# Nanobody mutations against transcription elongation factor GreA

The target is transcription elongation factor GreA from an unclassified Chloroflexota bacterium.

Target sequence: MTAELDELTRVKRPEVVARIKTAREHGDLKENAEYHAAREEQSFLEGRVQALEDRIRRAVVADETATGRVLIGSTVKVETGGDEVTYTIVGSAEANPAAGRLSSASPVGAALLGALPGAEVEVRTPRGPVRYRVLAVD

Starting nanobody, numbered sequentially rather than by an antibody scheme: QVQLVESGGGLVQAGGSLRLSCAASRSISGISLMGWYRQAPGKQRELVADILYYGDTDYADSVKGRFTIARDNAKNTAYLQMNSLKPEDTAVYYCNAKLYRGGLISLWGQGTQVTVSS

The structures here are models, so every effect on binding is a prediction, not a measurement.

## Leu99 to Trp

The first variant puts a bulky indole in place of Leu99 in the nanobody's CDR3. The starting design has no reliable docking arrangement, so the leucine has no assignable contacts.

The mutation is computed to be unfavorable. The variant does not dock convincingly either, leaving no contacts to explain the decline.

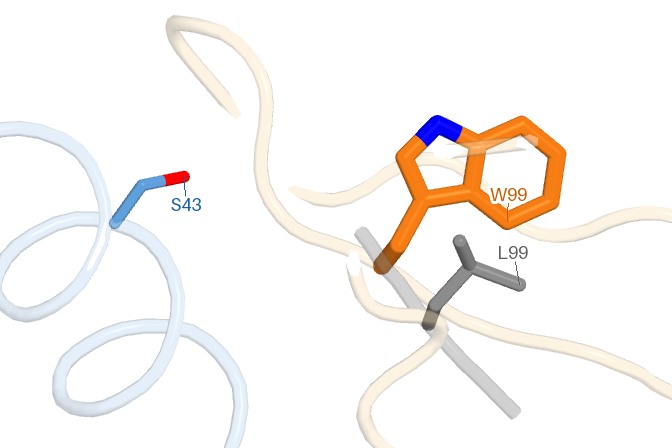
Leu99 to Trp near target Ser43, with the old side chain in gray, the new one in orange and target residues in blue. In every panel, a dashed line is a polar contact in that particular model; some don't hold up in repeat predictions, and the text doesn't count them.

## Leu99 to Ile

The same leucine, still without known partners, becomes its beta-branched isomer.

Predicted affinity is essentially unchanged. Ile99 only grazes target Ser43, probably too lightly to matter.

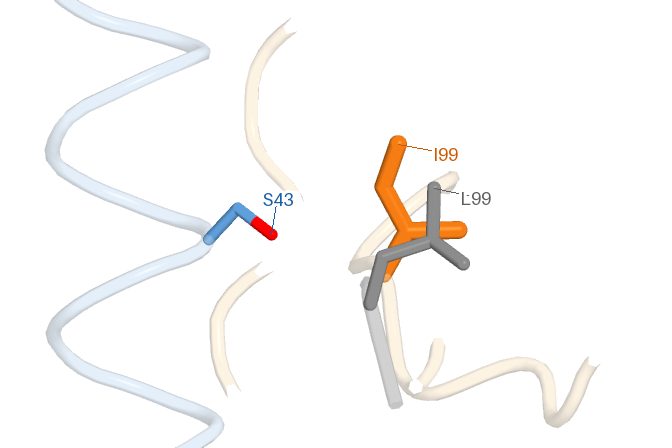
Leu99 to Ile beside target Ser43.

## Tyr53 to Leu

In CDR2, Tyr53, whose contacts are likewise undefined, gives up its aromatic ring and hydroxyl.

This mutation is expected to hurt. The ring may offer a useful packing surface, but without a dependable model of either complex, that is conjecture.

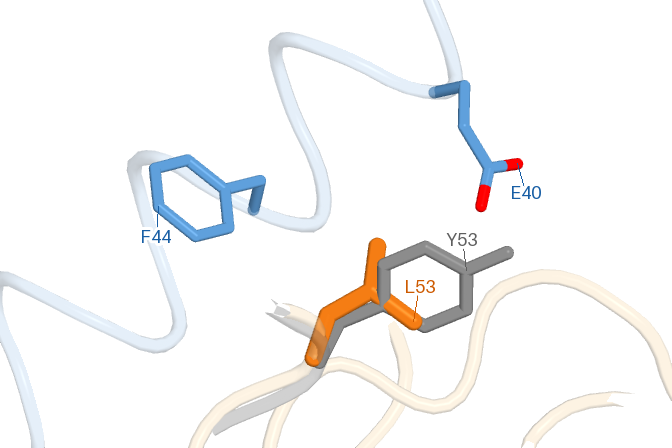
Tyr53 to Leu near target Glu40 and Phe44.

## Leu99 to Ser

Leu99, with no established contacts, now becomes small and polar.

Predicted binding stays about the same. Ser99 forms a hydrogen bond to target Ser43, which perhaps only replaces bonds to water. The starting design remains the current lead.

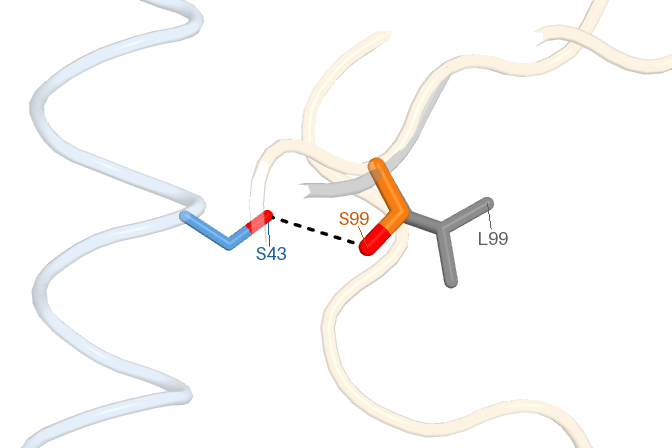
Leu99 to Ser beside target Ser43.

## Ile31 to Leu

This CDR1 mutation moves a side-chain branch one carbon away from the backbone. Ile31 has no trustworthy contacts in the starting model.

Predicted affinity increases, and the variant becomes the current lead. A docking arrangement now emerges, although Leu31 merely brushes target Phe44. So little contact cannot explain the gain; leucine may instead help the loop take a suitable shape.

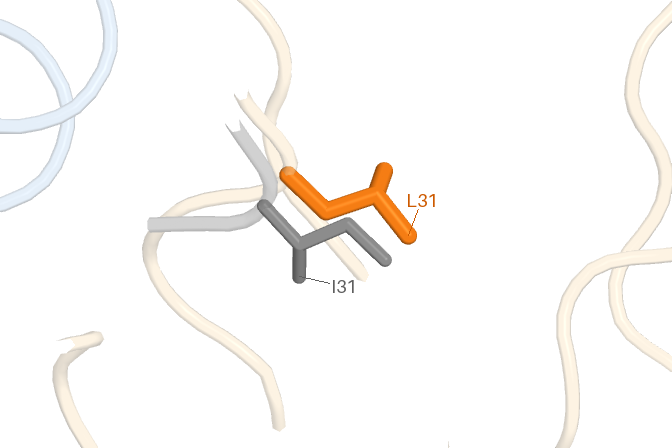
Ile31 to Leu, with no target residue close enough to be drawn.

## Ser32 to Arg

Ser32 in CDR1 hydrogen bonds to the backbone of target Ser43 and Phe44 and packs against Phe44. The variant substitutes a long, positively charged side chain.

Predicted binding is much weaker, and the complex loses its defined arrangement. A serine this close to the target helix probably occupies a space too tight for arginine.

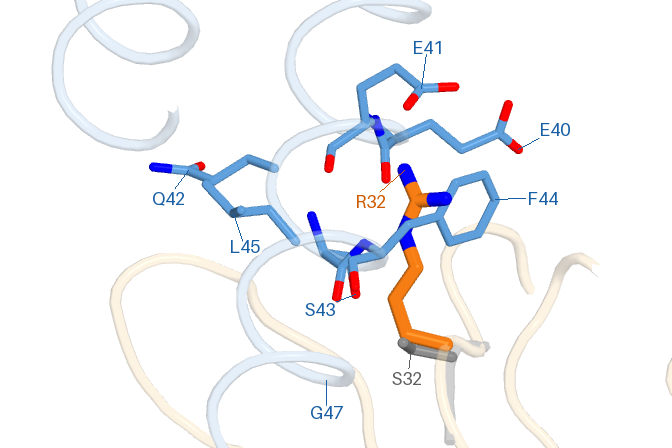
Ser32 to Arg among target residues including Ser43, Phe44 and Gly47.

## Gly30 to Arg

Gly30, also in CDR1, uses its backbone to hydrogen bond with target Ser43.

Arginine here is expected to reduce affinity sharply. No credible complex remains. The added side chain may crowd the helix, or the loop may need backbone angles that glycine adopts most easily.

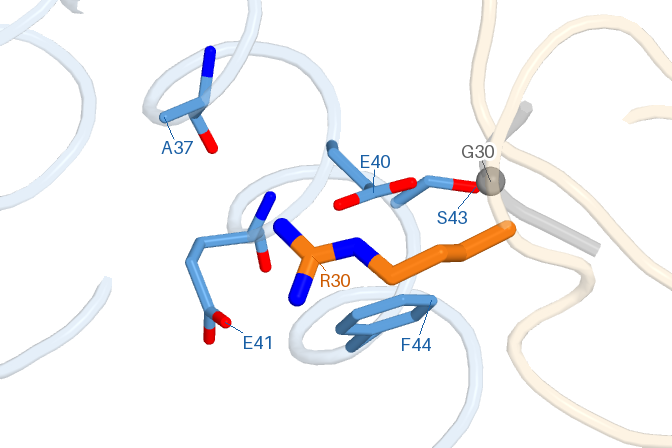
Gly30 to Arg near target Glu40, Ser43 and Phe44.

## Ser29 to Arg and Leu33 to Val

Two CDR1 positions change together. Ser29 hydrogen bonds to target Glu40, while Leu33 rests against target Ala51.

The pair is computed to be favorable, and both mutations join the current lead. Arg29 forms a salt bridge with Glu40 and packs against it and target His36. Val33 contacts target Gly47, as does the nanobody's Leu104. Charge pairing and a closer fit are both plausible reasons, but neither mutation is tested alone.

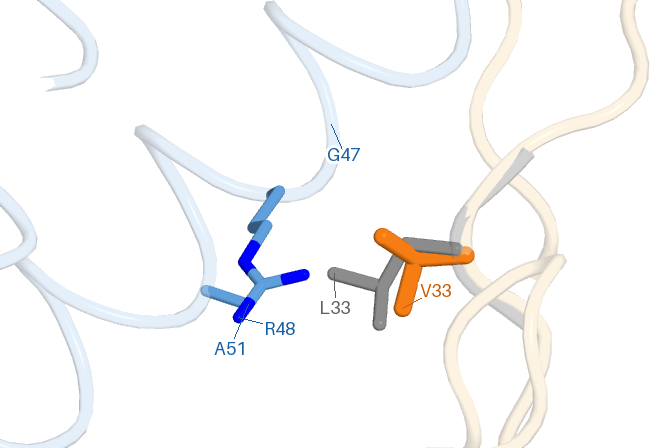
Leu33 to Val near target Gly47, Arg48 and Ala51.

## Lys98 to Tyr

Lys98 in CDR3 hydrogen bonds to target Gln50. The variant replaces it with an uncharged aromatic residue.

The mutation is computed to be roughly neutral. Tyr98 packs against target Gly47 and Gln50, and the nanobody's Val33 reaches target Ala51. However, Ser32 loses its bond to the target's Ser43 backbone, and Leu104 leaves Gly47. Gains and losses appear to cancel, and the current lead keeps its lysine.

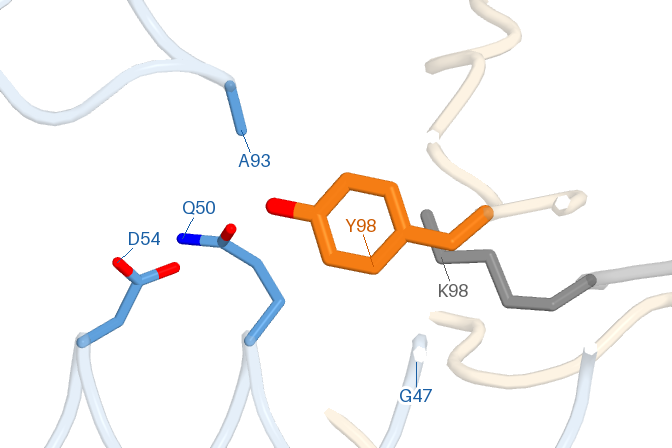
Lys98 to Tyr near target Gly47, Gln50 and Asp54.

## Leu52 to Trp

Leu52 in CDR2 packs against target Arg48. Tryptophan brings a larger, flat ring system with a hydrogen bond donor.

Predicted binding is much stronger, making this variant the current lead. Trp52 packs against both Arg48 and target Phe44 and hydrogen bonds to the Phe44 backbone. These residues lie one helical turn apart, and the indole probably succeeds by spanning them.

Elsewhere, the nanobody's Ser32 gains a bond to the Phe44 backbone, and Val33 shifts from target Gly47 to Ala51. There are apparent costs: the nanobody's Asp50 loses a salt bridge with target Arg55, Leu104 loses contact with target Glu46, and Asp56 approaches the like-charged target Glu4.

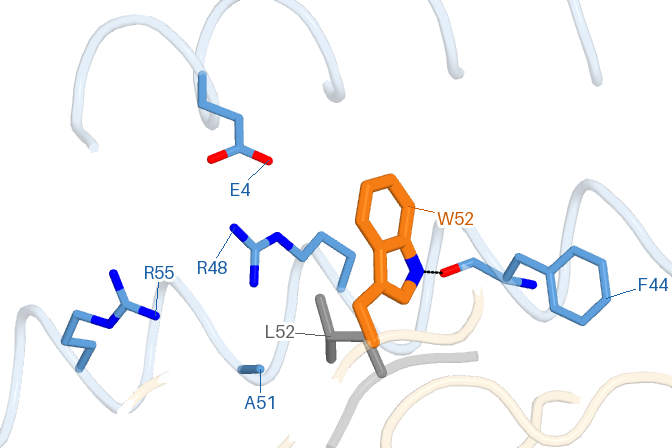
Leu52 to Trp with target residues including Phe44, Arg48 and Arg55.

## Val33 to Arg

Val33 in CDR1 now sits against target Ala51. This variant makes it long and charged.

Predicted affinity decreases steeply, and the docking becomes unreliable. The small nonpolar patch accommodates leucine or valine, but arginine probably fits poorly and may be repelled by nearby target Arg48.

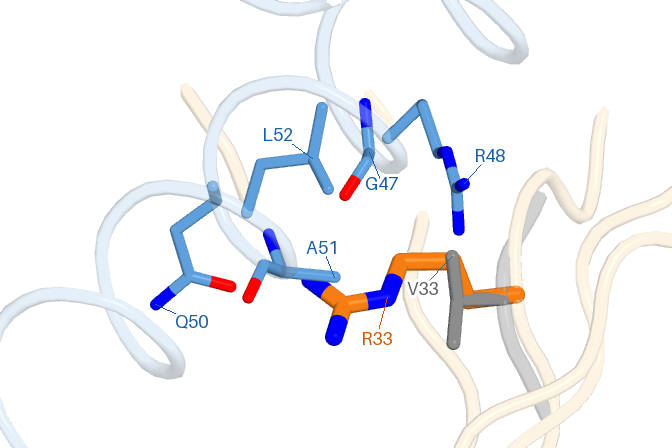
Val33 to Arg near target Gly47, Arg48 and Ala51.

## Ser32 to Thr

In the current lead, Ser32 bonds to the backbone of target Ser43 and Phe44 and packs against Phe44 and Gly47. Threonine keeps the hydroxyl and adds a methyl group.

The mutation is computed to be strongly unfavorable, with no convincing complex left. Together with the arginine variant, this suggests that the site has no spare room.

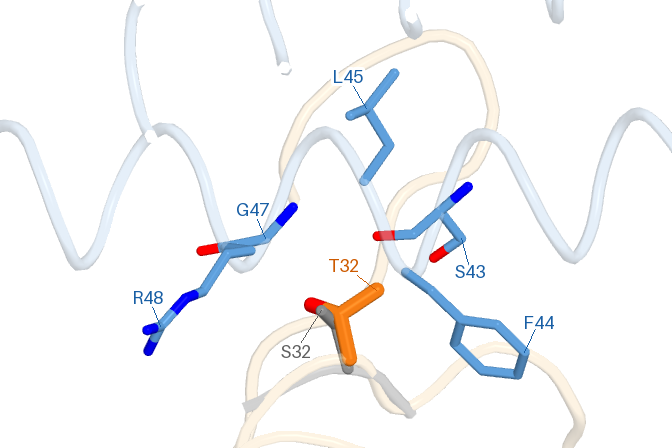
Ser32 to Thr near target Ser43, Phe44 and Gly47.

## Lys98 to Gln

Lys98 now packs against target Gln50. Glutamine is shorter, polar and uncharged.

This mutation is expected to hurt badly, and the model no longer settles on an arrangement. Since tyrosine was tolerated in an earlier lead, packing surface may matter more than charge, though the contacts do not account for so large a loss.

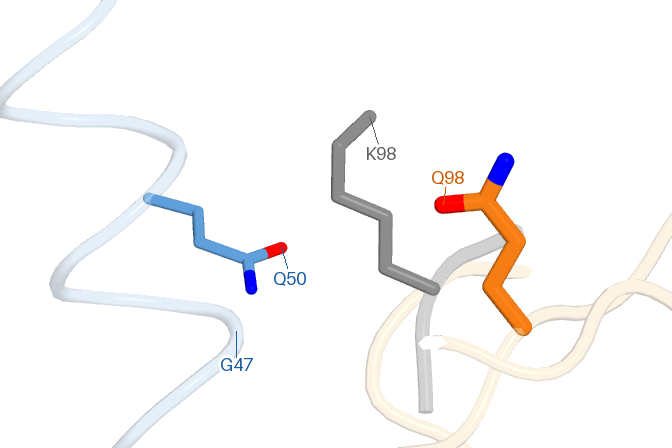
Lys98 to Gln near target Gly47 and Gln50.

## Ser32 to Gly and Leu104 to Phe

This variant removes the Ser32 side chain, which lies against target Phe44 and Gly47 and bonds to the helix backbone. It also enlarges Leu104, a CDR3 residue touching target Gln50.

Predicted binding is far weaker. The nanobody shifts, Gly32 only skims target Ser43 and Phe44, and Trp52 no longer packs on Phe44. Phe104 still meets Gln50. Losing the serine's hydrogen bonds is a likely cause, but the phenylalanine may share the blame.

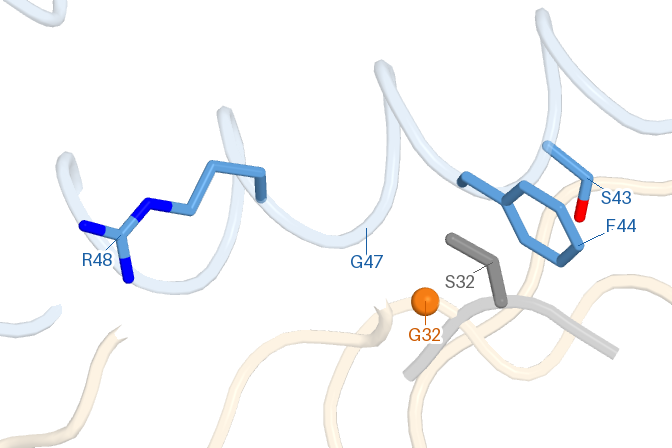
Ser32 to Gly near target Ser43, Phe44, Gly47 and Arg48.

## Tyr100 to Phe

Tyr100 in CDR3 packs against target Gln42, Ser43 and Glu46, and its backbone hydrogen bonds to Ser43. The mutation deletes its hydroxyl.

Predicted affinity holds about steady. Phe100 retains all these contacts, suggesting that the ring and backbone do the work. The current lead keeps tyrosine.

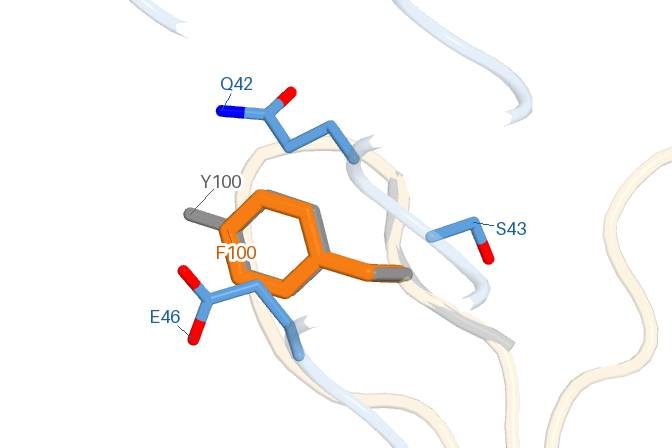
Tyr100 to Phe against target Gln42, Ser43 and Glu46.

## The final design and what GreA favors

The best design carries Ser29 to Arg, Ile31 to Leu, Leu33 to Val and Leu52 to Trp. Its predicted binding is far stronger than that of the starting nanobody, although the modeled interface is only moderately certain.

Final sequence: QVQLVESGGGLVQAGGSLRLSCAASRSIRGLSVMGWYRQAPGKQRELVADIWYYGDTDYADSVKGRFTIARDNAKNTAYLQMNSLKPEDTAVYYCNAKLYRGGLISLWGQGTQVTVSS

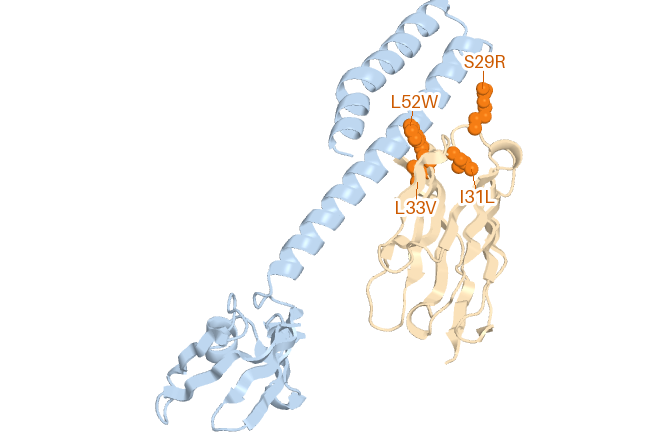
The final complex, with the target in pale blue, the nanobody in pale orange and the mutated side chains as orange spheres.

The predictions favor a close fit to the target helix around Ser43, Phe44, Gly47 and Arg48. On the nanobody, that means glycine at 30, serine at 32 to bond with the helix backbone, and tryptophan at 52 to span Phe44 and Arg48. Leucine is preferred over isoleucine at 31, and a compact nonpolar residue at 33 suits target Ala51. The nanobody's Tyr53 and Tyr54 also cover Phe44, while either tyrosine or phenylalanine serves at 100. Position 98 accepts lysine or, in an earlier lead, tyrosine beside target Gln50.

Around this core, the nanobody's Asp56 forms a salt bridge with target Arg48, and Asp58 pairs with target Arg55 and Arg58, although neither aspartate is tested by mutation. The nanobody's Arg29 still packs on target Glu40, but without its earlier salt bridge.

The models argue against arginine at nanobody positions 30, 32 and 33, even one extra methyl at 32, and glutamine at 98. In the starting design, they also disfavor leucine at 53 and tryptophan at 99.